Side-chain swaps in a minibinder against XisI

Our target is the XisI protein from Bacteroidota: MEKIKQYQQIIASTLKEYATSNVPGMEDEVLLDFENNHFQLVTVGWNDGKYLFLPLFHLDIKPDGKIWLMVNNTDVRIAEVLVTKGVPRMDIVLGFQPQAIREYSDYAAA

We start from this minibinder: MTAFEKIFQKQVELLKKLLEIEGKDNPVVAQILKRLEAEAGKPDIELFNIGMNVLGNFGAELQDEIEKVQEEYLEYLKSQ

Here is the predicted structure of the unmutated complex.
């Protein structure tokens, strides 16, 4: 299995694992675009009389095969979860950080 | 308090300000703030990163203050 397909399956299974809404009125939805390598977990619904639409995770796989973490709005250490599932740290980029900060990270800068 | 602990506390204060702006009804901001407060005595770089991501996603009104925290964190990283 080529690296990109392996990472697609790791990301998809991870997002499904965390799609477990316990909040009344909210539904966690896994959005998988294998063609363009965009992967998202969102929560959406009516809770306590309020309509909410919130991204929980957003990950991209870039053409070079690296995984870019663009959104983590949870307390889950999803970059470390990916590492435990076999993704090398140097294949993960914390895309929400400015590039100068990424150069001091244990993850890849780009 | 270490340099990183001070930076972590500044992030916590920004999340408190963000929660006031977003109202008590943003469950992402509220949940992340609660988690970061519980960990403030033993700050974790991964939780710090999560907090900065939340500030980036919701904190447009606090951009100048967020940039100050990012600059302090960069200076901390350069000193390591």
């Amino acid at each position: 299995m080529e690296k990109i397909k392996q990472y697609q399956q790791i990301i998809a299974s991870t997002l499904k694992e965390y799609a477990t809404s316990n909040v009344p009125g909210m539904e966690d939805e896994v959005l998988l675009d294998f063609e363009n390598n965009h992967f998202q977990l969102v929560t959406v619904g009516w809770n306590d009389g309020k309509y909410l639409f919130l991204p929980l995770f957003h990950l991209d796989i870039k053409p070079d095969g690296k995984i870019w973490l663009m959104v983590n709005n949870t307390d889950v250490r999803i970059a470390e979860v990916l590492v435990t599932k076999g993704v090398p740290r140097m294949d993960i980029v914390l895309g929400f950080q400015p590039q100068a900060i990424r150069e001091y990270s244990d993850y890849a800068a780009a | 308090m270490t340099a990183f602990e001070k930076i972590f506390q500044k992030q916590v204060e920004l999340l408190k300000k963000l929660l006031e702006i977003e109202g008590k009804d943003n469950p992402v901001v509220a949940q992340i703030l609660k988690r970061l407060e519980a960990e403030a005595g033993k700050p974790d770089i991964e939780l710090f990163n999560i907090g900065m991501n939340v500030l980036g996603n919701f904190g447009a009104e606090l951009q100048d203050e967020i940039e100050k925290v990012q600059e302090e964190y960069l200076e901390y990283l350069k000193s390591q």

Every structure and outcome here is a computed prediction, and none has been confirmed by experiment.

With the swap N53->L in the binder's third helix, affinity for the target will probably fall sharply. The asparagine hydrogen-bonds to the backbone of target M70 and N72 and rests against V71 and F96. With leucine, the binder can no longer be placed reliably. Leucine's side chain cannot hydrogen-bond, so it may leave that backbone without a partner. We keep the starting design.

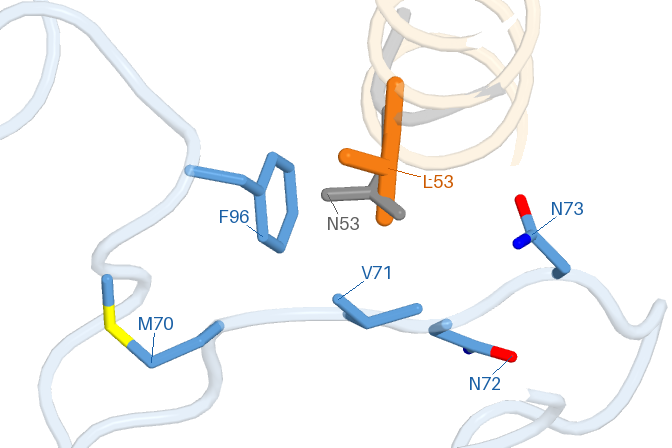
Binder N53->L is shown with the old side chain gray, the new one orange, and target M70, V71, N72, N73 and F96 blue. In every panel, a dashed line is a polar contact in that particular model; the discussion ignores those that don't recur across predictions.

Next the binder is changed by N53->S, and what follows is stronger predicted binding. Serine gives up target M70 and V71 but keeps the backbone bond to N72 and the contact with F96. Elsewhere, binder E39 gains a salt bridge to target R77, and binder M52 meets target Q97. Perhaps a shorter polar side chain lets the helix settle more comfortably. This becomes the best design so far.

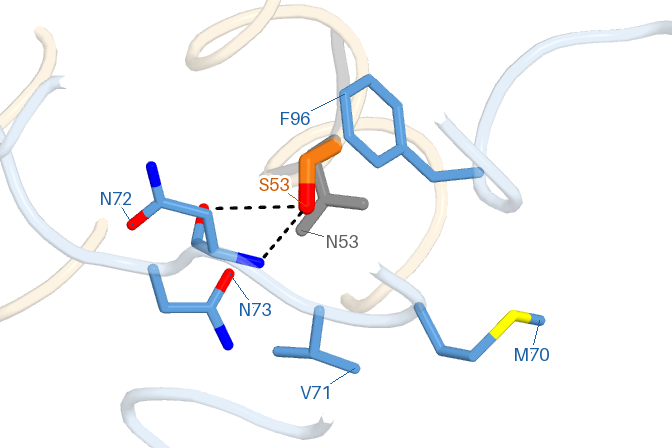
Binder N53->S appears beside target M70, V71, N72 and F96.

In terms of predicted binding, S53->R is a long way backward from the best design so far. Where serine fits against target N72 and F96, arginine yields no dependable arrangement of the complex. The likely trouble is a long, charged side chain so close to the target's backbone. Serine stays.

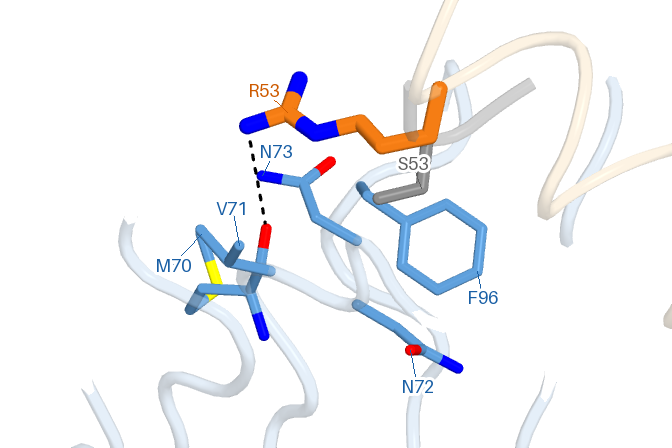
Binder S53->R is drawn with target N72, F96 and their neighbors.

Here is the call for L77->F, in the binder's fourth helix: predicted binding is far down. Leucine lies against target Y104. An aromatic ring might seem a natural partner for tyrosine, but the modelled docking becomes uncertain. It may be too bulky here, though we have no trustworthy contacts to check. We keep leucine.

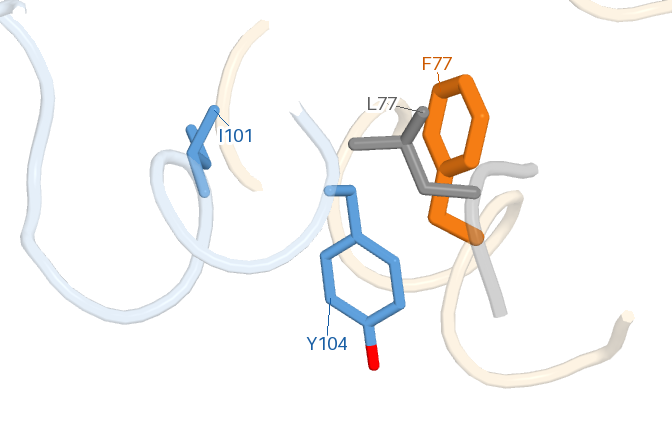
Binder L77->F appears with target I101 and Y104.

With Q70->E, also in the binder's fourth helix, affinity will probably increase. Glutamine touches target P98 and I101, while glutamate, similar in shape but negatively charged, touches only P98. The salt bridge from binder E39 to target R77 also disappears. These losses do not explain the gain, but E70 joins S53 in the best design so far.

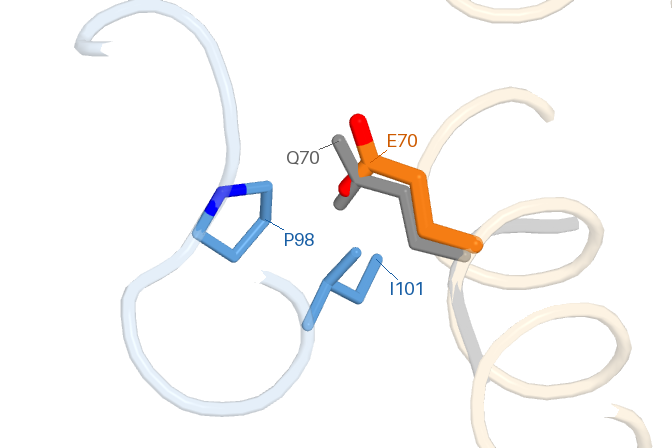
Binder Q70->E is shown beside target P98 and I101.

The binder's third helix is now changed by N57->L, and predicted binding is badly impaired. The asparagine only grazes target V71 and N73, yet with leucine no reliable complex emerges. In the starting design this asparagine hydrogen-bonds to target N73, which suggests a polar setting that suits leucine poorly. We drop the swap.

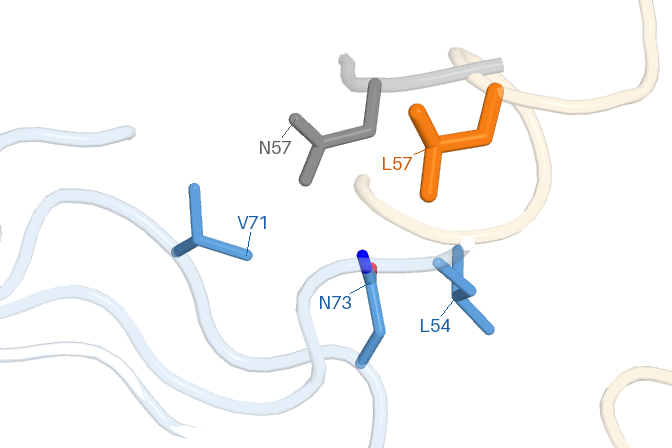
Binder N57->L appears with target L54, V71 and N73.

For predicted binding, S53->Q is a large setback from the best design so far. Glutamine bonds to the backbone of target M70 instead of N72, and lies against V71, N72 and F96. Its neighbors lose out: binder M52 leaves target F96 and Q97, and binder V54 leaves target N73. The longer side chain seems to hold the helix away, so polarity alone is apparently not enough. Serine remains.

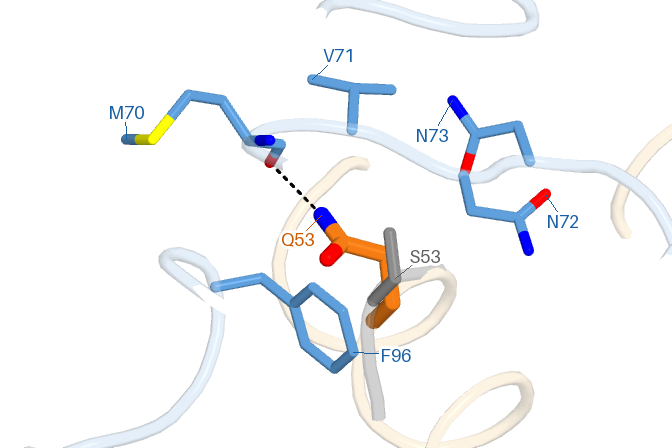
Binder S53->Q is drawn among target M70, V71, N72 and F96.

The call for I45->K/F58->L, both in the binder's third helix, is that predicted binding is up. Position 45 has no lasting contact with the target before or after. F58 leans on target L54 and N73, whereas leucine just brushes N73, and binder P27 also loses target L54. The contacts offer no clear reason for the improvement, and we cannot credit either swap alone. Both are carried forward.

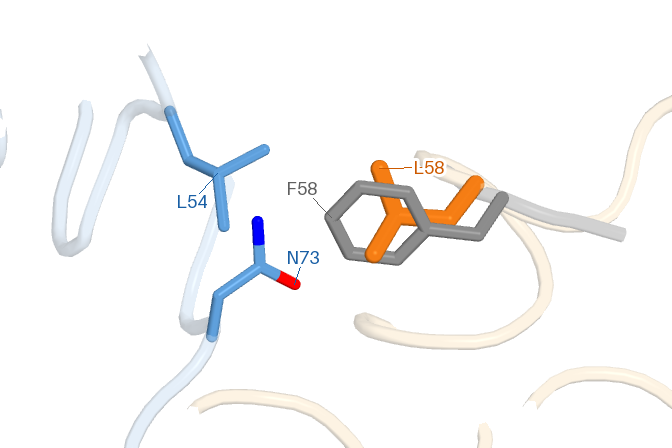
Binder F58->L appears beside target L54 and N73.

In the event of V28->K/L74->N, affinity will probably drop steeply. In the binder's second helix, valine touches target L54 and N73, while lysine touches L54 and L56. In the fourth, leucine spans target A100, I101 and Y104, while asparagine reaches only I101. Binder P27 also loses target L52, although new contacts form with target N47 and L94. Both swaps put polar groups against largely hydrophobic surface, so either could be responsible. We keep neither.

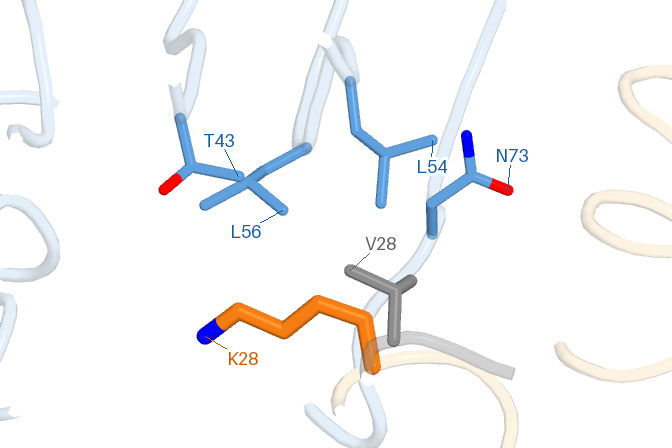
Binder V28->K is shown with target T43, L54, L56 and N73.

This step changes the binder by N49->D/N57->T, and weaker predicted binding follows. Aspartate preserves the contact with target F96 and the hydrogen bond to Q97. Threonine still bonds to target N73 but loses asparagine's contact with V71. Elsewhere the binder gains polar links to target R77 and N73 and loses packing against Y107 and I101. Lost packing or the new charge near a phenyl ring could be the cost, but we cannot separate the swaps. Both are set aside.

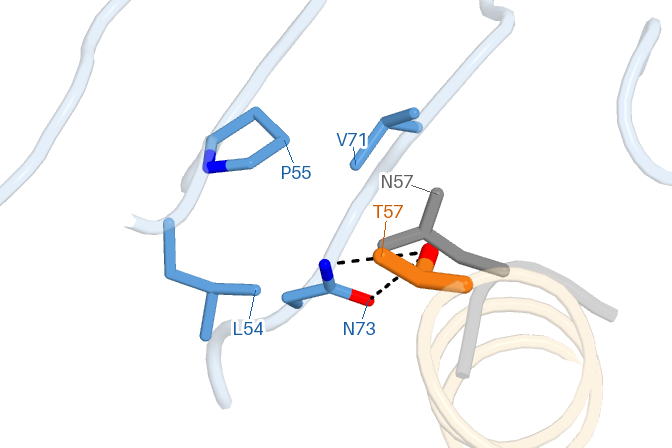
Binder N57->T appears with target L54, P55, V71 and N73.

In terms of predicted binding, K78->D is a move backward from the best design so far. Near the end of the binder's fourth helix, lysine lies against target Y104, and aspartate replaces that packing with a hydrogen bond. The ring may be better served by lysine's long hydrocarbon stem than by a bond that competes with water. Lysine stays.

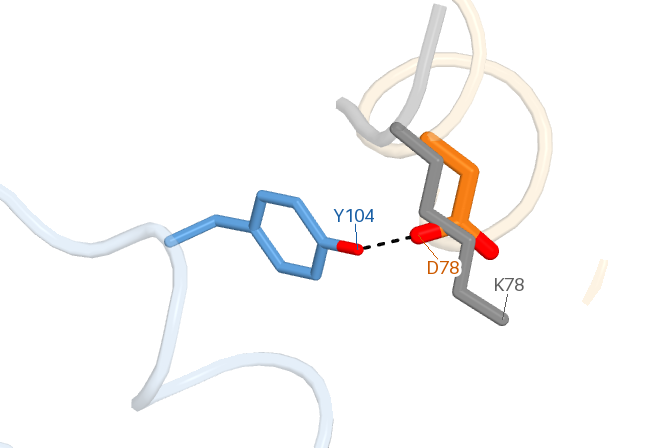
Binder K78->D is drawn beside target Y104.

Here is the call for E46->D/S53->N: predicted binding is well down. In the binder's third helix, glutamate reaches target R77, E80 and Y107, while the shorter aspartate keeps only R77, with a salt bridge. Asparagine retains the backbone bond to target N72, but binder M52 loses target F96 and Q97, just as with glutamine. That fits a preference for a small residue at 53, though the aspartate may contribute too. Neither swap is kept.

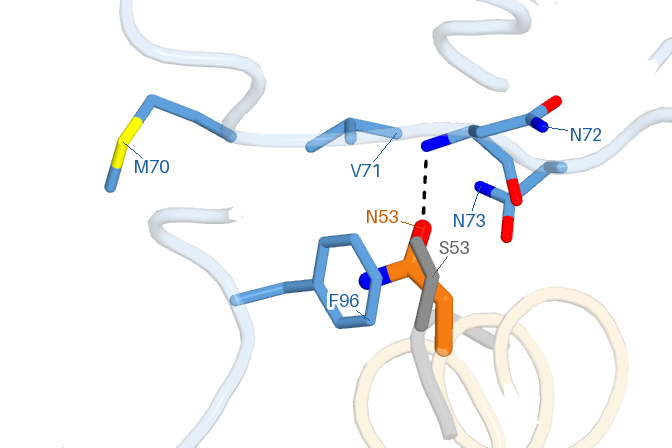
Binder S53->N appears among target V71, N72, N73 and F96.

With E22->Q in the binder's first helix, affinity will probably stay put. Both residues hydrogen-bond to target K50 through their own backbone, which would explain why removing the side chain's charge matters so little. The best design so far keeps glutamate.

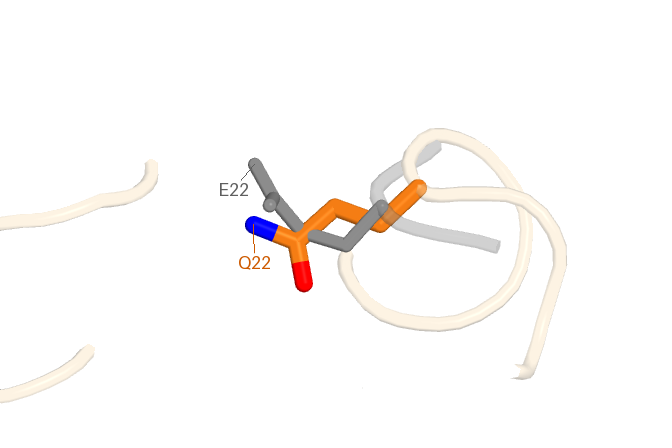
Binder E22->Q is shown with no target residue near enough to draw.

Now the binder is changed by E46->R, and predicted binding suffers greatly. Glutamate sits near the like charge of target E80, and arginine turns that into a salt bridge. But it also loses the hydrogen bond to target Y107 and brings positive charge close to target R77 and R89. Those penalties seem to outweigh the new pairing, and we keep glutamate.

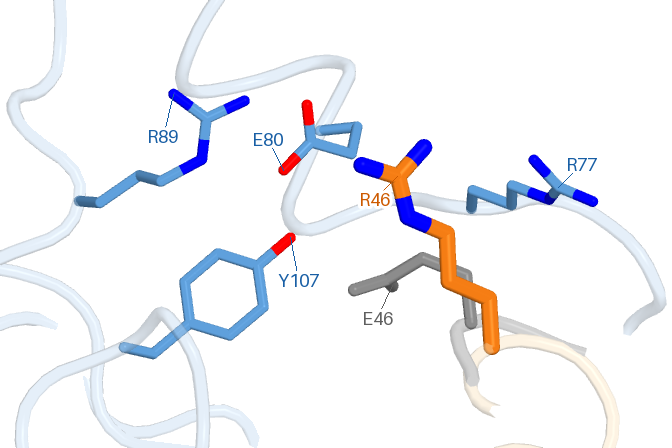
Binder E46->R appears with target R77, E80, R89 and Y107.

For predicted binding, V54->S is a major loss against the best design so far. This valine in the binder's third helix only skims target N72 and N73, and serine skims N73. The wider interface shifts: binder V28 loses target N73 and binder E46 loses its packing against target E80, while hydrogen bonds appear to target Q97, Y104 and I78. Valine may help seat the helix, though its own light contacts hardly explain so large an effect. It stays.

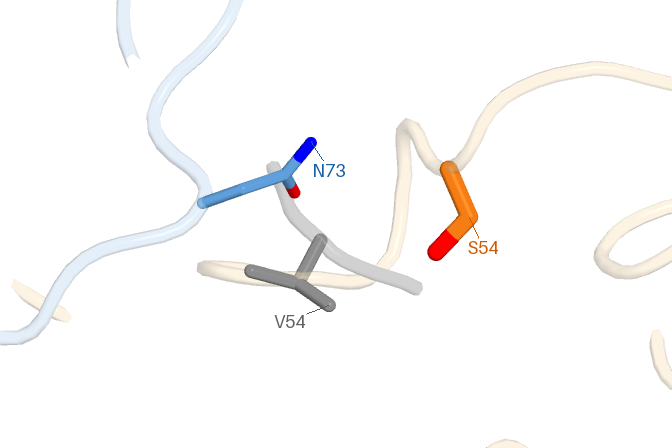
Binder V54->S is shown near target N73, with the old binder laid onto the new pose.

The call for D44->L, in the loop before the binder's third helix, is that predicted binding is down. Aspartate forms a salt bridge with target R77, while leucine finds no consistent partner. Losing that charge pairing is the simplest explanation, and we keep aspartate.

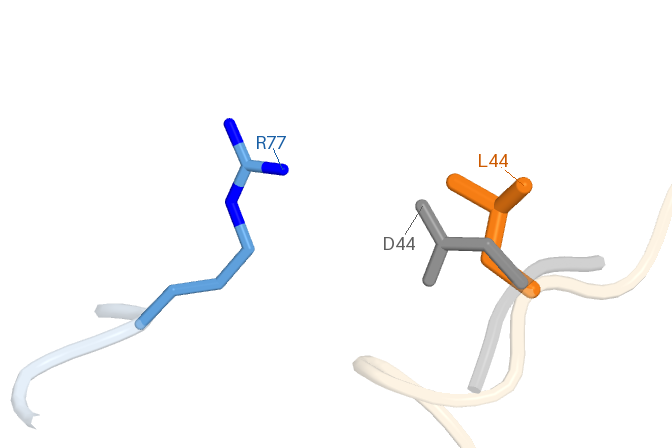
Binder D44->L is drawn with target R77.

The best design overall carries I45->K/N53->S/F58->L/Q70->E. It has a confidently modelled interface and is predicted to bind far better than the start.

Its sequence is: MTAFEKIFQKQVELLKKLLEIEGKDNPVVAQILKRLEAEAGKPDKELFNIGMSVLGNLGAELQDEIEKVEEEYLEYLKSQ

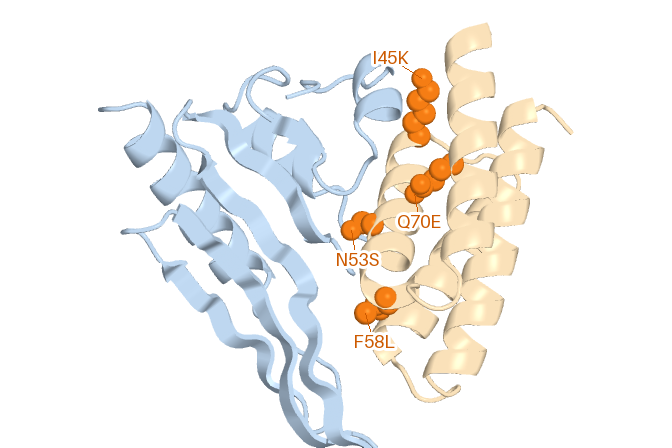
The whole final complex shows the target in pale blue, the binder in pale orange, and side chains that differ from the start as orange spheres.

So what does this target want? Along the binder's third helix, the predictions favor a small hydrogen-bonding residue at 53, with serine the best tried against the backbone of target N72. Around it they favor V54 and the neutral amides N49 and N57, which bond to target Q97 and N73, while binder M52 rests on target F96. Near target R77 they favor acidic side chains, with binder D44 making the salt bridge and binder E46 long enough to reach target Y107.

On the flanks, the predictions favor hydrocarbon packing: binder V28 on target L54, and binder L74, L77 and the stem of K78 around target Y104. They prefer glutamate to glutamine at binder position 70, beside target P98, and they support binder K45 and L58 as a pair, untested separately.

They argue against giving the binder a larger residue at 53, leucine at 44 or 57, arginine at 46, serine at 54, phenylalanine at 77, aspartate at 78, or polar residues at 28 and 74 together. In these models, a new hydrogen bond or salt bridge often fails to repay the fit that is lost in making it.